# Side-chain replacements in a minibinder against an AbiEii/AbiGii family toxin

The target was a nucleotidyl transferase AbiEii/AbiGii toxin family protein from Spirochaetota.

Target sequence: MDFKQVLSLFIIDLNNHKIDYGLIGGFAMGLLGLNRSTVDLDFLINIDDISKVKNFLINIGYELLYESENVLQFVSPLSDFGEIDIIVAKREISLTMLKNIQKFTILNNSVEINVLSPEDIIGLKLQAIKNDKEREVIDLNDIKFLIKNHRLNLDKIKEYAKILNMKSYIDTIIEDVHNEN

Starting binder sequence: MPYTFEQVEAYIRRGEYSDANFELILIARHGDGADRARARRYMPVFLRLYRDEPDLTPEQFLRRLKREAA

The two are predicted to dock like this:
Amino acid sequence: MDFKQVLSLFIIDLNNHKIDYGLIGGFAMGLLGLNRSTVDLDFLINIDDISKVKNFLINIGYELLYESENVLQFVSPLSDFGEIDIIVAKREISLTMLKNIQKFTILNNSVEINVLSPEDIIGLKLQAIKNDKEREVIDLNDIKFLIKNHRLNLDKIKEYAKILNMKSYIDTIIEDVHNEN
Amino acid sequence: MPYTFEQVEAYIRRGEYSDANFELILIARHGDGADRARARRYMPVFLRLYRDEPDLTPEQFLRRLKREAA
């Protein structure tokens, strides 16, 4: 399957079954204006919908490679999106992110896709940097791009950073972006 | 229905495995009950043969697919 075929089958299944989801990761960054090559799709999905989504992916030729209580990874050697990753939304913070989605149209306005807000994407990227410092190489650049190019609720971003004990980290980033012309 | 197992086999014989797989998926979504059930048996076998046995000829692939998904 090419990129268009994967999106046409999978996103339509998500929407038709009213799945509580939001696009994240590199493809979401592309829709938000930072284009980079990606062959993966990444989603935040409500825990209550995980069993349905597993079936949708199997029915379009993906195999479950890895599953934990927090993450599922699906792969296909016959798809241009060779990997589809799911973060399971089960805690109040992540479930609230799913209430603040933005809607985009893709494939010449033929498909509507839910995307996490830039503030919530930043929250997830701060968590990723905290968990794995090597993520900072890419995720810091993504955070700076979003702060620079979008009108963001900075108080929300600071609250995520406070929860993660990263308040000075985010304060430095915001100052750096505002001092750049 | 425009999607057929005859077309799946034709794609395989041409070495067009991505098109064959997509045809098979569309049979599984839009076929009648018997065709959907057959397509769902074929899909995991197709993927395994493609991934794990890259040296199969198209005719060997098709023979294995039919036998193992039967």
């Amino acid at each position: 399957m090419d990129f268009k075929q994967v999106l046409s089958l999978f996103i339509i299944d998500l929407n038709n079954h009213k799945i509580d989801y939001g696009l994240i990761g590199g493809f979401a960054m592309g829709l938000l204006g930072l284009n980079r090559s990606t062959v993966d799709l990444d989603f935040l999905i409500n825990i209550d919908d995980i069993s349905k989504v597993k079936n949708f992916l199997i029915n379009i030729g993906y195999e479950l490679l890895y599953e934990s209580e927090n993450v599922l990874q699906f792969v296909s050697p016959l798809s241009d999106f060779g990997e589809i990753d799911i973060i399971v939304a089960k805690r109040e913070i992540s479930l609230t992110m799913l209430k603040n989605i933005q809607k985009f149209t893709i494939l010449n306005n033929s498909v509507e896709i839910n995307v996490l807000s830039p503030e919530d994407i930043i929250g997830l990227k701060l968590q990723a940097i905290k968990n794995d410092k090597e993520r900072e190489v890419i995720d810091l650049n993504d955070i700076k791009f979003l702060i620079k190019n979008h009108r963001l609720n900075l108080d929300k971003i600071k609250e995520y950073a406070k929860i993660l004990n990263m308040k000075s980290y985010i304060d430095t980033i915001i100052e750096d972006v505002h001092n750049e012309n | 229905m425009p999607y057929t197992f005859e077309q799946v086999e034709a794609y395989i014989r041409r070495g067009e495995y991505s098109d064959a797989n997509f045809e098979l998926i569309l049979i599984a979504r839009h076929g009648d009950g018997a065709d959907r059930a057959r397509a769902r048996r074929y899909m995991p076998v197709f993927l395994r043969l493609y991934r794990d046995e890259p040296d199969l000829t198209p005719e060997q692939f098709l023979r294995r697919l039919k036998r193992e998904a039967a």

Every structure and binding outcome here is a computed prediction, with no experimental measurement behind it.

## Asn21→Gln, Phe22→Leu, Arg29→Lys and Leu47→Gly

The takeaway for these replacements was that predicted binding deteriorated sharply. In the starting binder, Asn21, Phe22 and Arg29 of helix 2 touched the target's Leu78, Met1/Gln5 and Leu9/Asp13, respectively. Leu47 of helix 3 lay against the target's Glu63 and Pro77. The variant could not be placed reliably, and no single replacement could be blamed. The starting design remained the current lead.

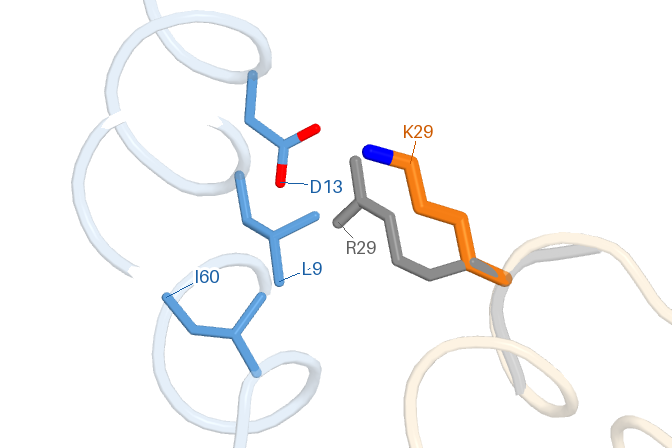
Arg29→Lys laid onto the earlier pose near Leu9, Asp13 and Ile60, with the old side chain gray, the new one orange and target residues blue. The close-ups each come from a single predicted structure, whose polar contacts are dashed; the text goes by what most predictions agree on, which may be fewer bonds.

## Asn21→Arg, Arg29→Phe, Leu47→His and Tyr50→Phe

Modelled against the target, this variant showed a large loss in affinity and was dropped. No dependable pose emerged. Phenylalanine could not reproduce Arg29's salt bridge to the target's Asp13, a plausible cost. However, the other replacements also altered contact residues, including Tyr50, which had rested on the target's Pro77 and Leu78.

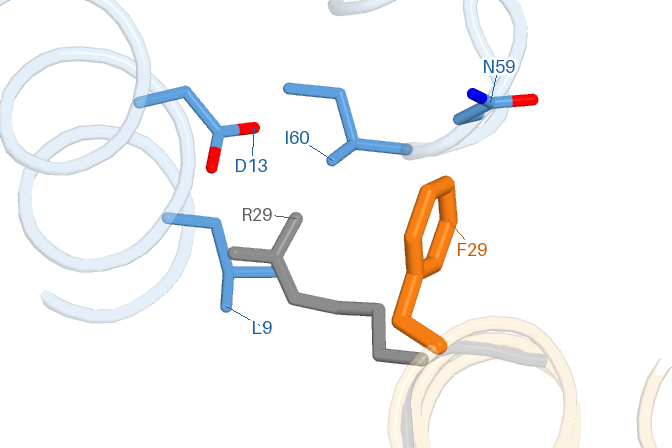
Arg29→Phe laid onto the earlier pose near the target's Leu9, Asp13 and Ile60.

## Arg29→Leu

With Arg29→Leu introduced, predicted affinity fell steeply, and arginine was retained. The binder again lacked a credible placement, this time through a single replacement. Arginine had offered both a hydrocarbon stem for the target's Leu9 and a charged tip for Asp13. Leucine could supply only nonpolar surface, suggesting that the charge or reach of arginine mattered.

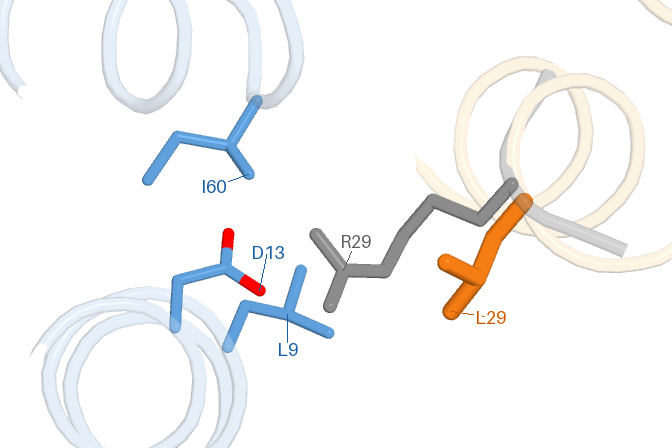
Arg29→Leu laid onto the earlier pose beside the target's Leu9 and Asp13.

## Asn21→Tyr

As far as predicted binding went, Asn21→Tyr was strongly beneficial, and the variant became the current lead. Asparagine had touched only the target's Leu78. Tyrosine packed against Ile60, Leu78 and Phe81 and formed a hydrogen bond to the Ile60 backbone. A broad ring with a polar tip apparently suited a nonpolar patch bordered by accessible backbone.

Nearby contacts shifted too. The binder's Ser18 exchanged its hydrogen bond to the target's Met1 backbone for one to Asp80. Ile25 traded the target's Met1 for Leu9, and the binder's Met43 lost touch with Asn59.

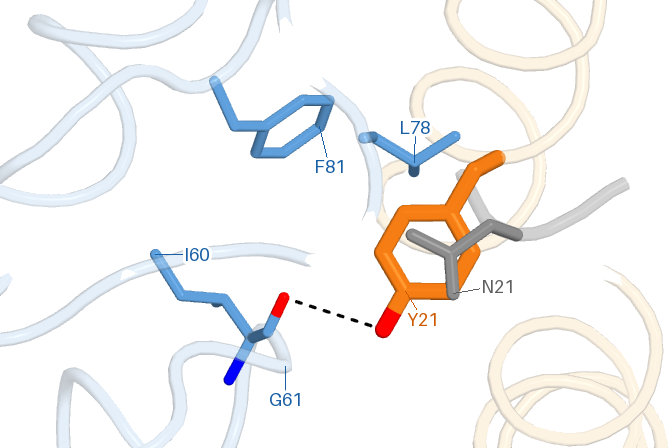
Asn21→Tyr among the target's Ile60, Leu78 and Phe81.

## Phe22→Tyr and Tyr50→Val

The takeaway for this pair was that predicted binding improved, and both replacements entered the current lead. Tyr22 kept phenylalanine's packing on the target's Gln5 and Leu9, gave up Met1 and added a hydrogen bond to Ser8. Val50, though much smaller than tyrosine, still reached the target's Pro77 and Leu78.

Elsewhere, the binder's Asp19 gained a hydrogen bond to Gln5, while Ser18 lost one to Asp80 and Arg29 stopped packing on Leu9. Either replacement, or both, could have supplied the gain.

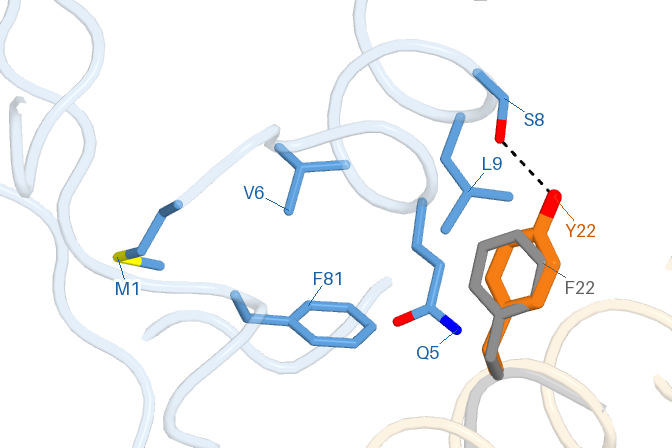
Phe22→Tyr near the target's Met1, Gln5, Ser8 and Leu9.

## Ile27→Leu and Val50→Tyr

Modelled against the target, this variant lost affinity and was set aside. Position 27 in helix 2 made no lasting target contact with either side chain, and the restored Tyr50 touched the same Pro77 and Leu78 as valine. The contacts therefore did not explain the loss. Together with the preceding variant, it hinted that the target's loop preferred a compact partner, although an indirect effect of Leu27 remained possible.

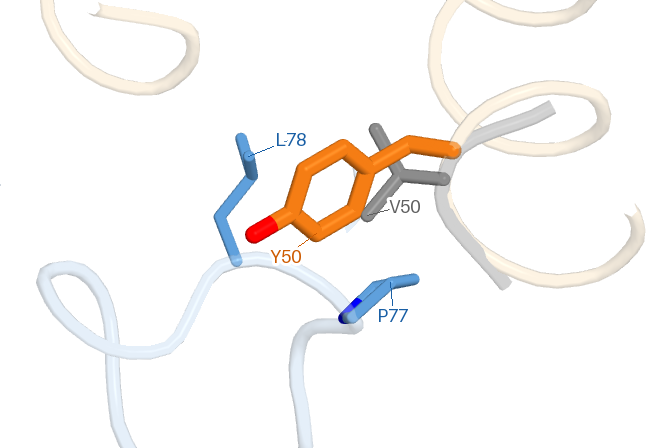
Val50→Tyr beside the target's Pro77 and Leu78.

## Ile25→Leu and Asp55→Gly

With these replacements introduced, predicted affinity held about steady, and the current lead was kept. Leu25 met the same target residues as isoleucine, namely Leu9, Ile60 and Phe81, so this nonpolar site seemed to accept either isomer. Position 55, in a binder loop, had no persistent target contact before or after.

The binder's Asp19 moved its hydrogen bond from the target's Gln5 to the Met1 backbone. Ser18 regained its bond to Asp80, and Tyr22 lost its bond to Ser8.

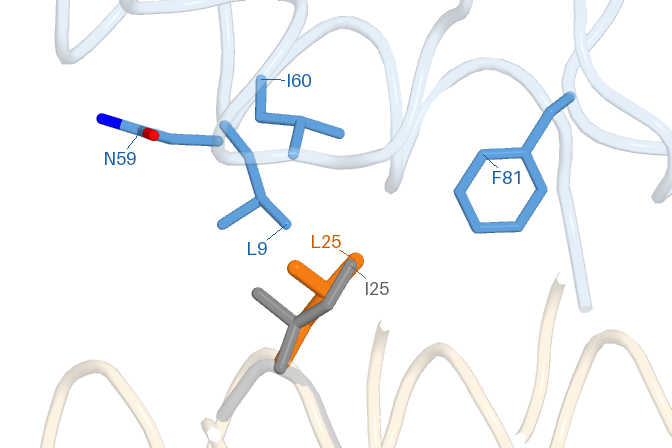
Ile25→Leu near the target's Leu9, Ile60 and Phe81.

## Asp19→Gly and Tyr22→Phe

For predicted binding, this pair was detrimental, and neither replacement was kept. Gly19 lost aspartate's hydrogen bond to the target's Gln5, and Phe22 lost tyrosine's to Ser8. Phe22 added packing on the target's Met1 and Val6, and the binder's Ser18 bonded to Asp80, but these gains apparently did not compensate. Glycine may also have loosened helix 2, since its flexibility tends to destabilize helices.

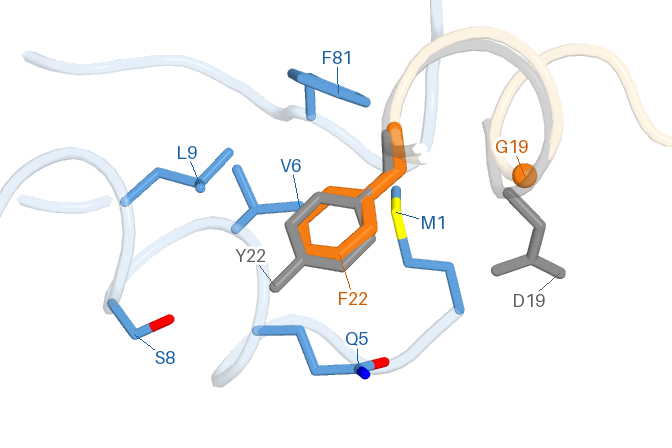
Tyr22→Phe and Asp19→Gly near the target's Met1, Gln5, Val6 and Ser8.

## Tyr17→Phe, Ser18→Glu, Tyr21→Lys and Leu47→Phe

The takeaway for this set was that predicted binding deteriorated greatly, so the current lead stood. The variant's position on the target was left uncertain. Tyr17 had only grazed the target's Leu78, but the other changes were more central. Lys21 removed the ring that had covered Leu78 and Phe81, Glu18 risked repulsion from Asp80, and Phe47 brought extra bulk to a site facing Gly61, Pro77 and Leu78. Any of these might have contributed.

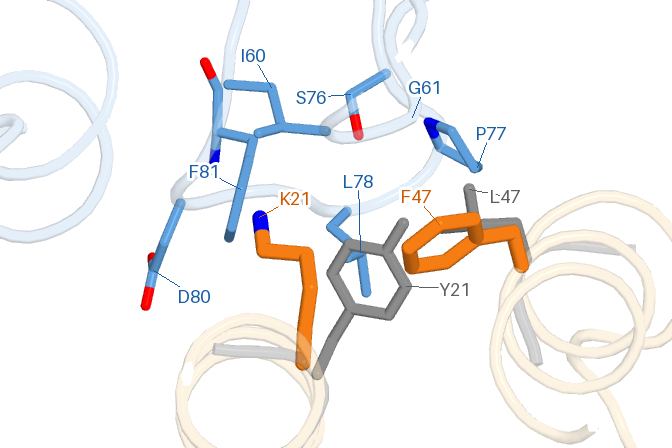
Leu47→Phe and Tyr21→Lys laid onto the earlier pose near the target's Ile60, Pro77, Leu78 and Phe81.

## Ser18→Thr, Asp19→Tyr, Tyr21→Leu and Val50→Ala

Modelled against the target, this variant suffered a large loss in affinity and was discarded. It gave no trustworthy pose. Leu21 remained nonpolar but had no hydroxyl for the target's Ile60 backbone, and Ala50 offered less surface to Pro77 and Leu78. Thr18 and Tyr19 altered the residues that had bonded to the target's Asp80 and Gln5. The separate effects could not be resolved.

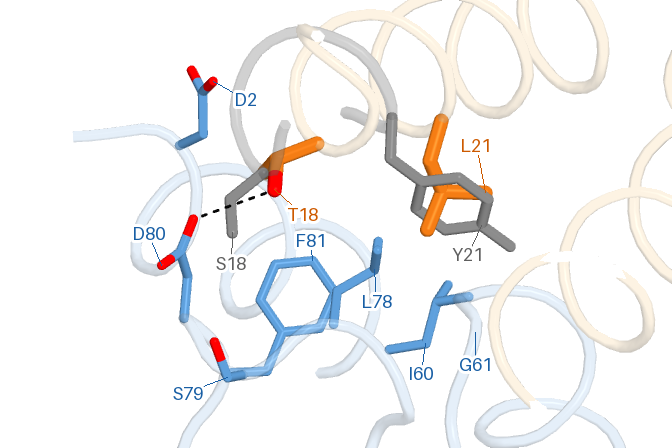
Ser18→Thr and Tyr21→Leu near the target's Ile60, Leu78, Asp80 and Phe81.

## Ser18→Asn, Leu47→Ser, Val50→Ile and Arg51→Val

With these replacements introduced, predicted affinity dropped sharply, and none was carried forward. No convincing complex was obtained. Leu47, Val50 and Arg51 of helix 3 had all touched the target's Pro77, so the variant remade that whole patch while also changing Asp80's partner at binder position 18. Trading leucine for small, polar serine was one plausible cause, though it was not tested alone.

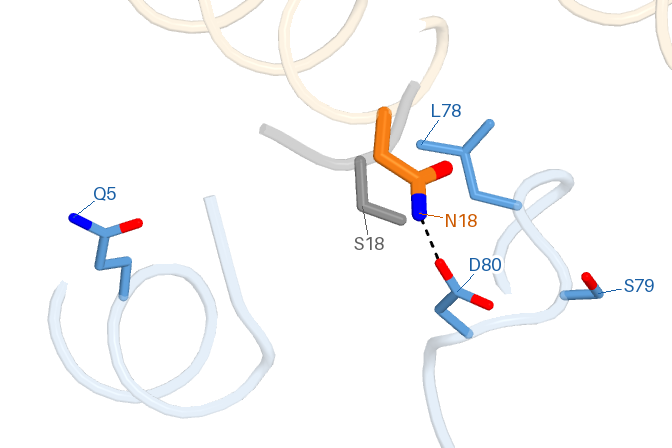
Ser18→Asn near the target's Gln5, Leu78 and Asp80.

## Met1→Ser, Tyr17→Leu, Tyr22→Met and Ile25→Leu

As far as predicted binding went, this combination was beneficial, and all of it passed into the current lead. Binder position 1 still made no sustained contact, and Leu17, like tyrosine, merely brushed the target's Leu78. Met22 kept Gln5 and exchanged Ser8 and Leu9 for the target's Met1 and Val6. Leu25 retained Leu9 and Ile60 but lost Phe81.

The binder's Ser18 gained packing on the target's Met1 and a hydrogen bond to Asp80, while Asp19 switched from Gln5 to the Met1 backbone. Flexible methionine may have fitted the target's N-terminus well, but no replacement could be credited individually. The Ser8 hydrogen bond appeared dispensable.

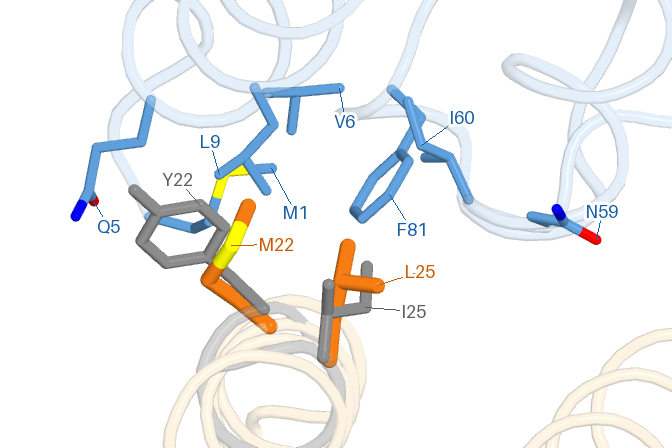
Tyr22→Met and Ile25→Leu near the target's Met1, Gln5, Val6, Leu9 and Ile60.

## Leu47→Lys

The takeaway for Leu47→Lys was that predicted binding deteriorated severely, and leucine stayed. Lysine kept contact with the target's Gly61 and Pro77 and even added a hydrogen bond to the Gly61 backbone and a salt bridge to Glu63. It lost the packing on Leu78, however. The new polar bonds probably could not repay that loss and the cost of drawing a charge out of water.

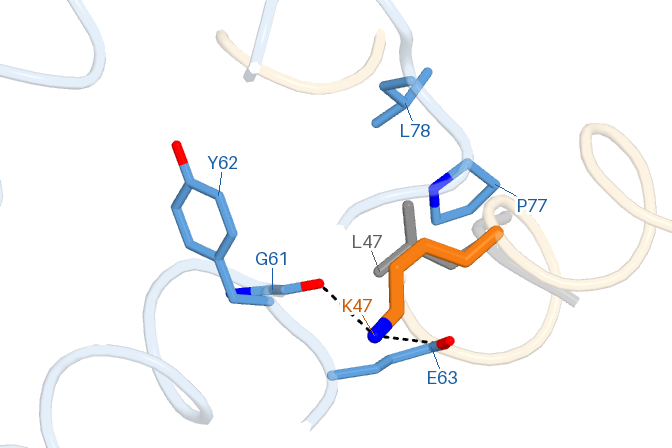
Leu47→Lys near the target's Gly61, Glu63, Pro77 and Leu78.

## Leu25→Lys

Modelled against the target, Leu25→Lys produced a large loss in affinity and was not adopted. The variant had no reliable docking position. Leucine had sat against the target's Leu9 and Ile60, neither of whose side chains could compensate a positive charge. Given the tolerance for both isoleucine and leucine, this site appeared to need a nonpolar residue.

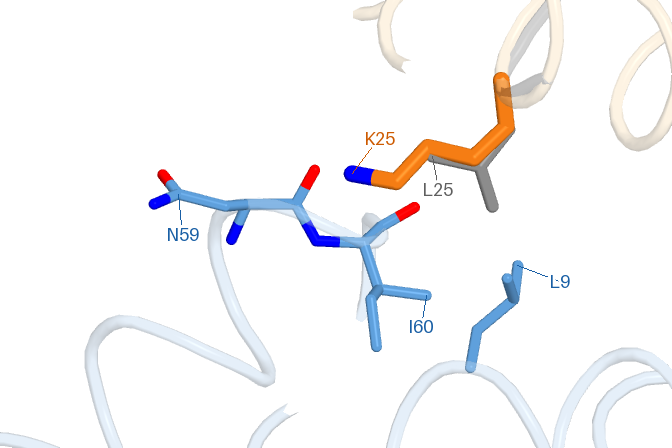
Leu25→Lys laid onto the earlier pose near the target's Leu9, Asn59 and Ile60.

## Leu47→Ile and Val50→Ile

With this pair introduced, predicted affinity fell, and the current lead was unchanged. Ile47 kept the target's Pro77 and Leu78 but no longer touched Gly61, while Ile50 had the same partners as valine. Branching closer to the backbone at position 47, or added bulk at position 50, may have spoiled the fit against the target's loop.

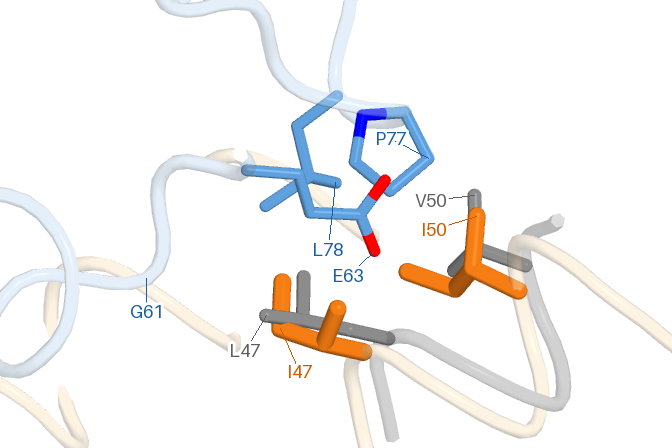
Leu47→Ile and Val50→Ile near the target's Gly61, Pro77 and Leu78.

## What the target wants from a binder

The best design carried Met1→Ser, Tyr17→Leu, Asn21→Tyr, Phe22→Met, Ile25→Leu and Tyr50→Val. It was predicted to bind far better than the starting design, through a confidently modelled interface.

Final binder sequence: SPYTFEQVEAYIRRGELSDAYMELLLIARHGDGADRARARRYMPVFLRLVRDEPDLTPEQFLRRLKREAA

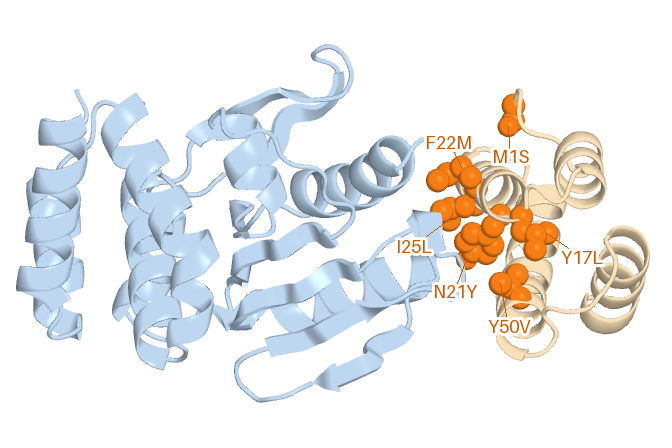
The whole final complex, with the target pale blue, the binder pale orange and side chains that differ from the start shown as orange spheres.

On binder helix 2, the predictions favored tyrosine at position 21, the clearest single gain, with its ring against the target's Leu78 and Phe81 and a hydrogen bond to the Ile60 backbone. They favored leucine or isoleucine at 25 for Leu9 and Ile60, and arginine at 29 for Leu9 and Asp13. On evidence from combined replacements only, they also supported methionine at 22, facing the target's Met1, Gln5 and Val6, and small polar residues at 18 and 19, with serine bonding to Asp80 and aspartate to the Met1 backbone.

On helix 3, the predictions favored leucine at 47 and, less certainly, compact valine at 50 to cover the target's Pro77 and Leu78. Arg51 lay alongside, touching Pro77 and pairing with Glu63, but was never tested alone.

The clearest things to avoid were leucine in place of Arg29 and lysine at 25 or 47. At position 47, even an added salt bridge and hydrogen bond were predicted to be a poor exchange for well-fitted nonpolar packing.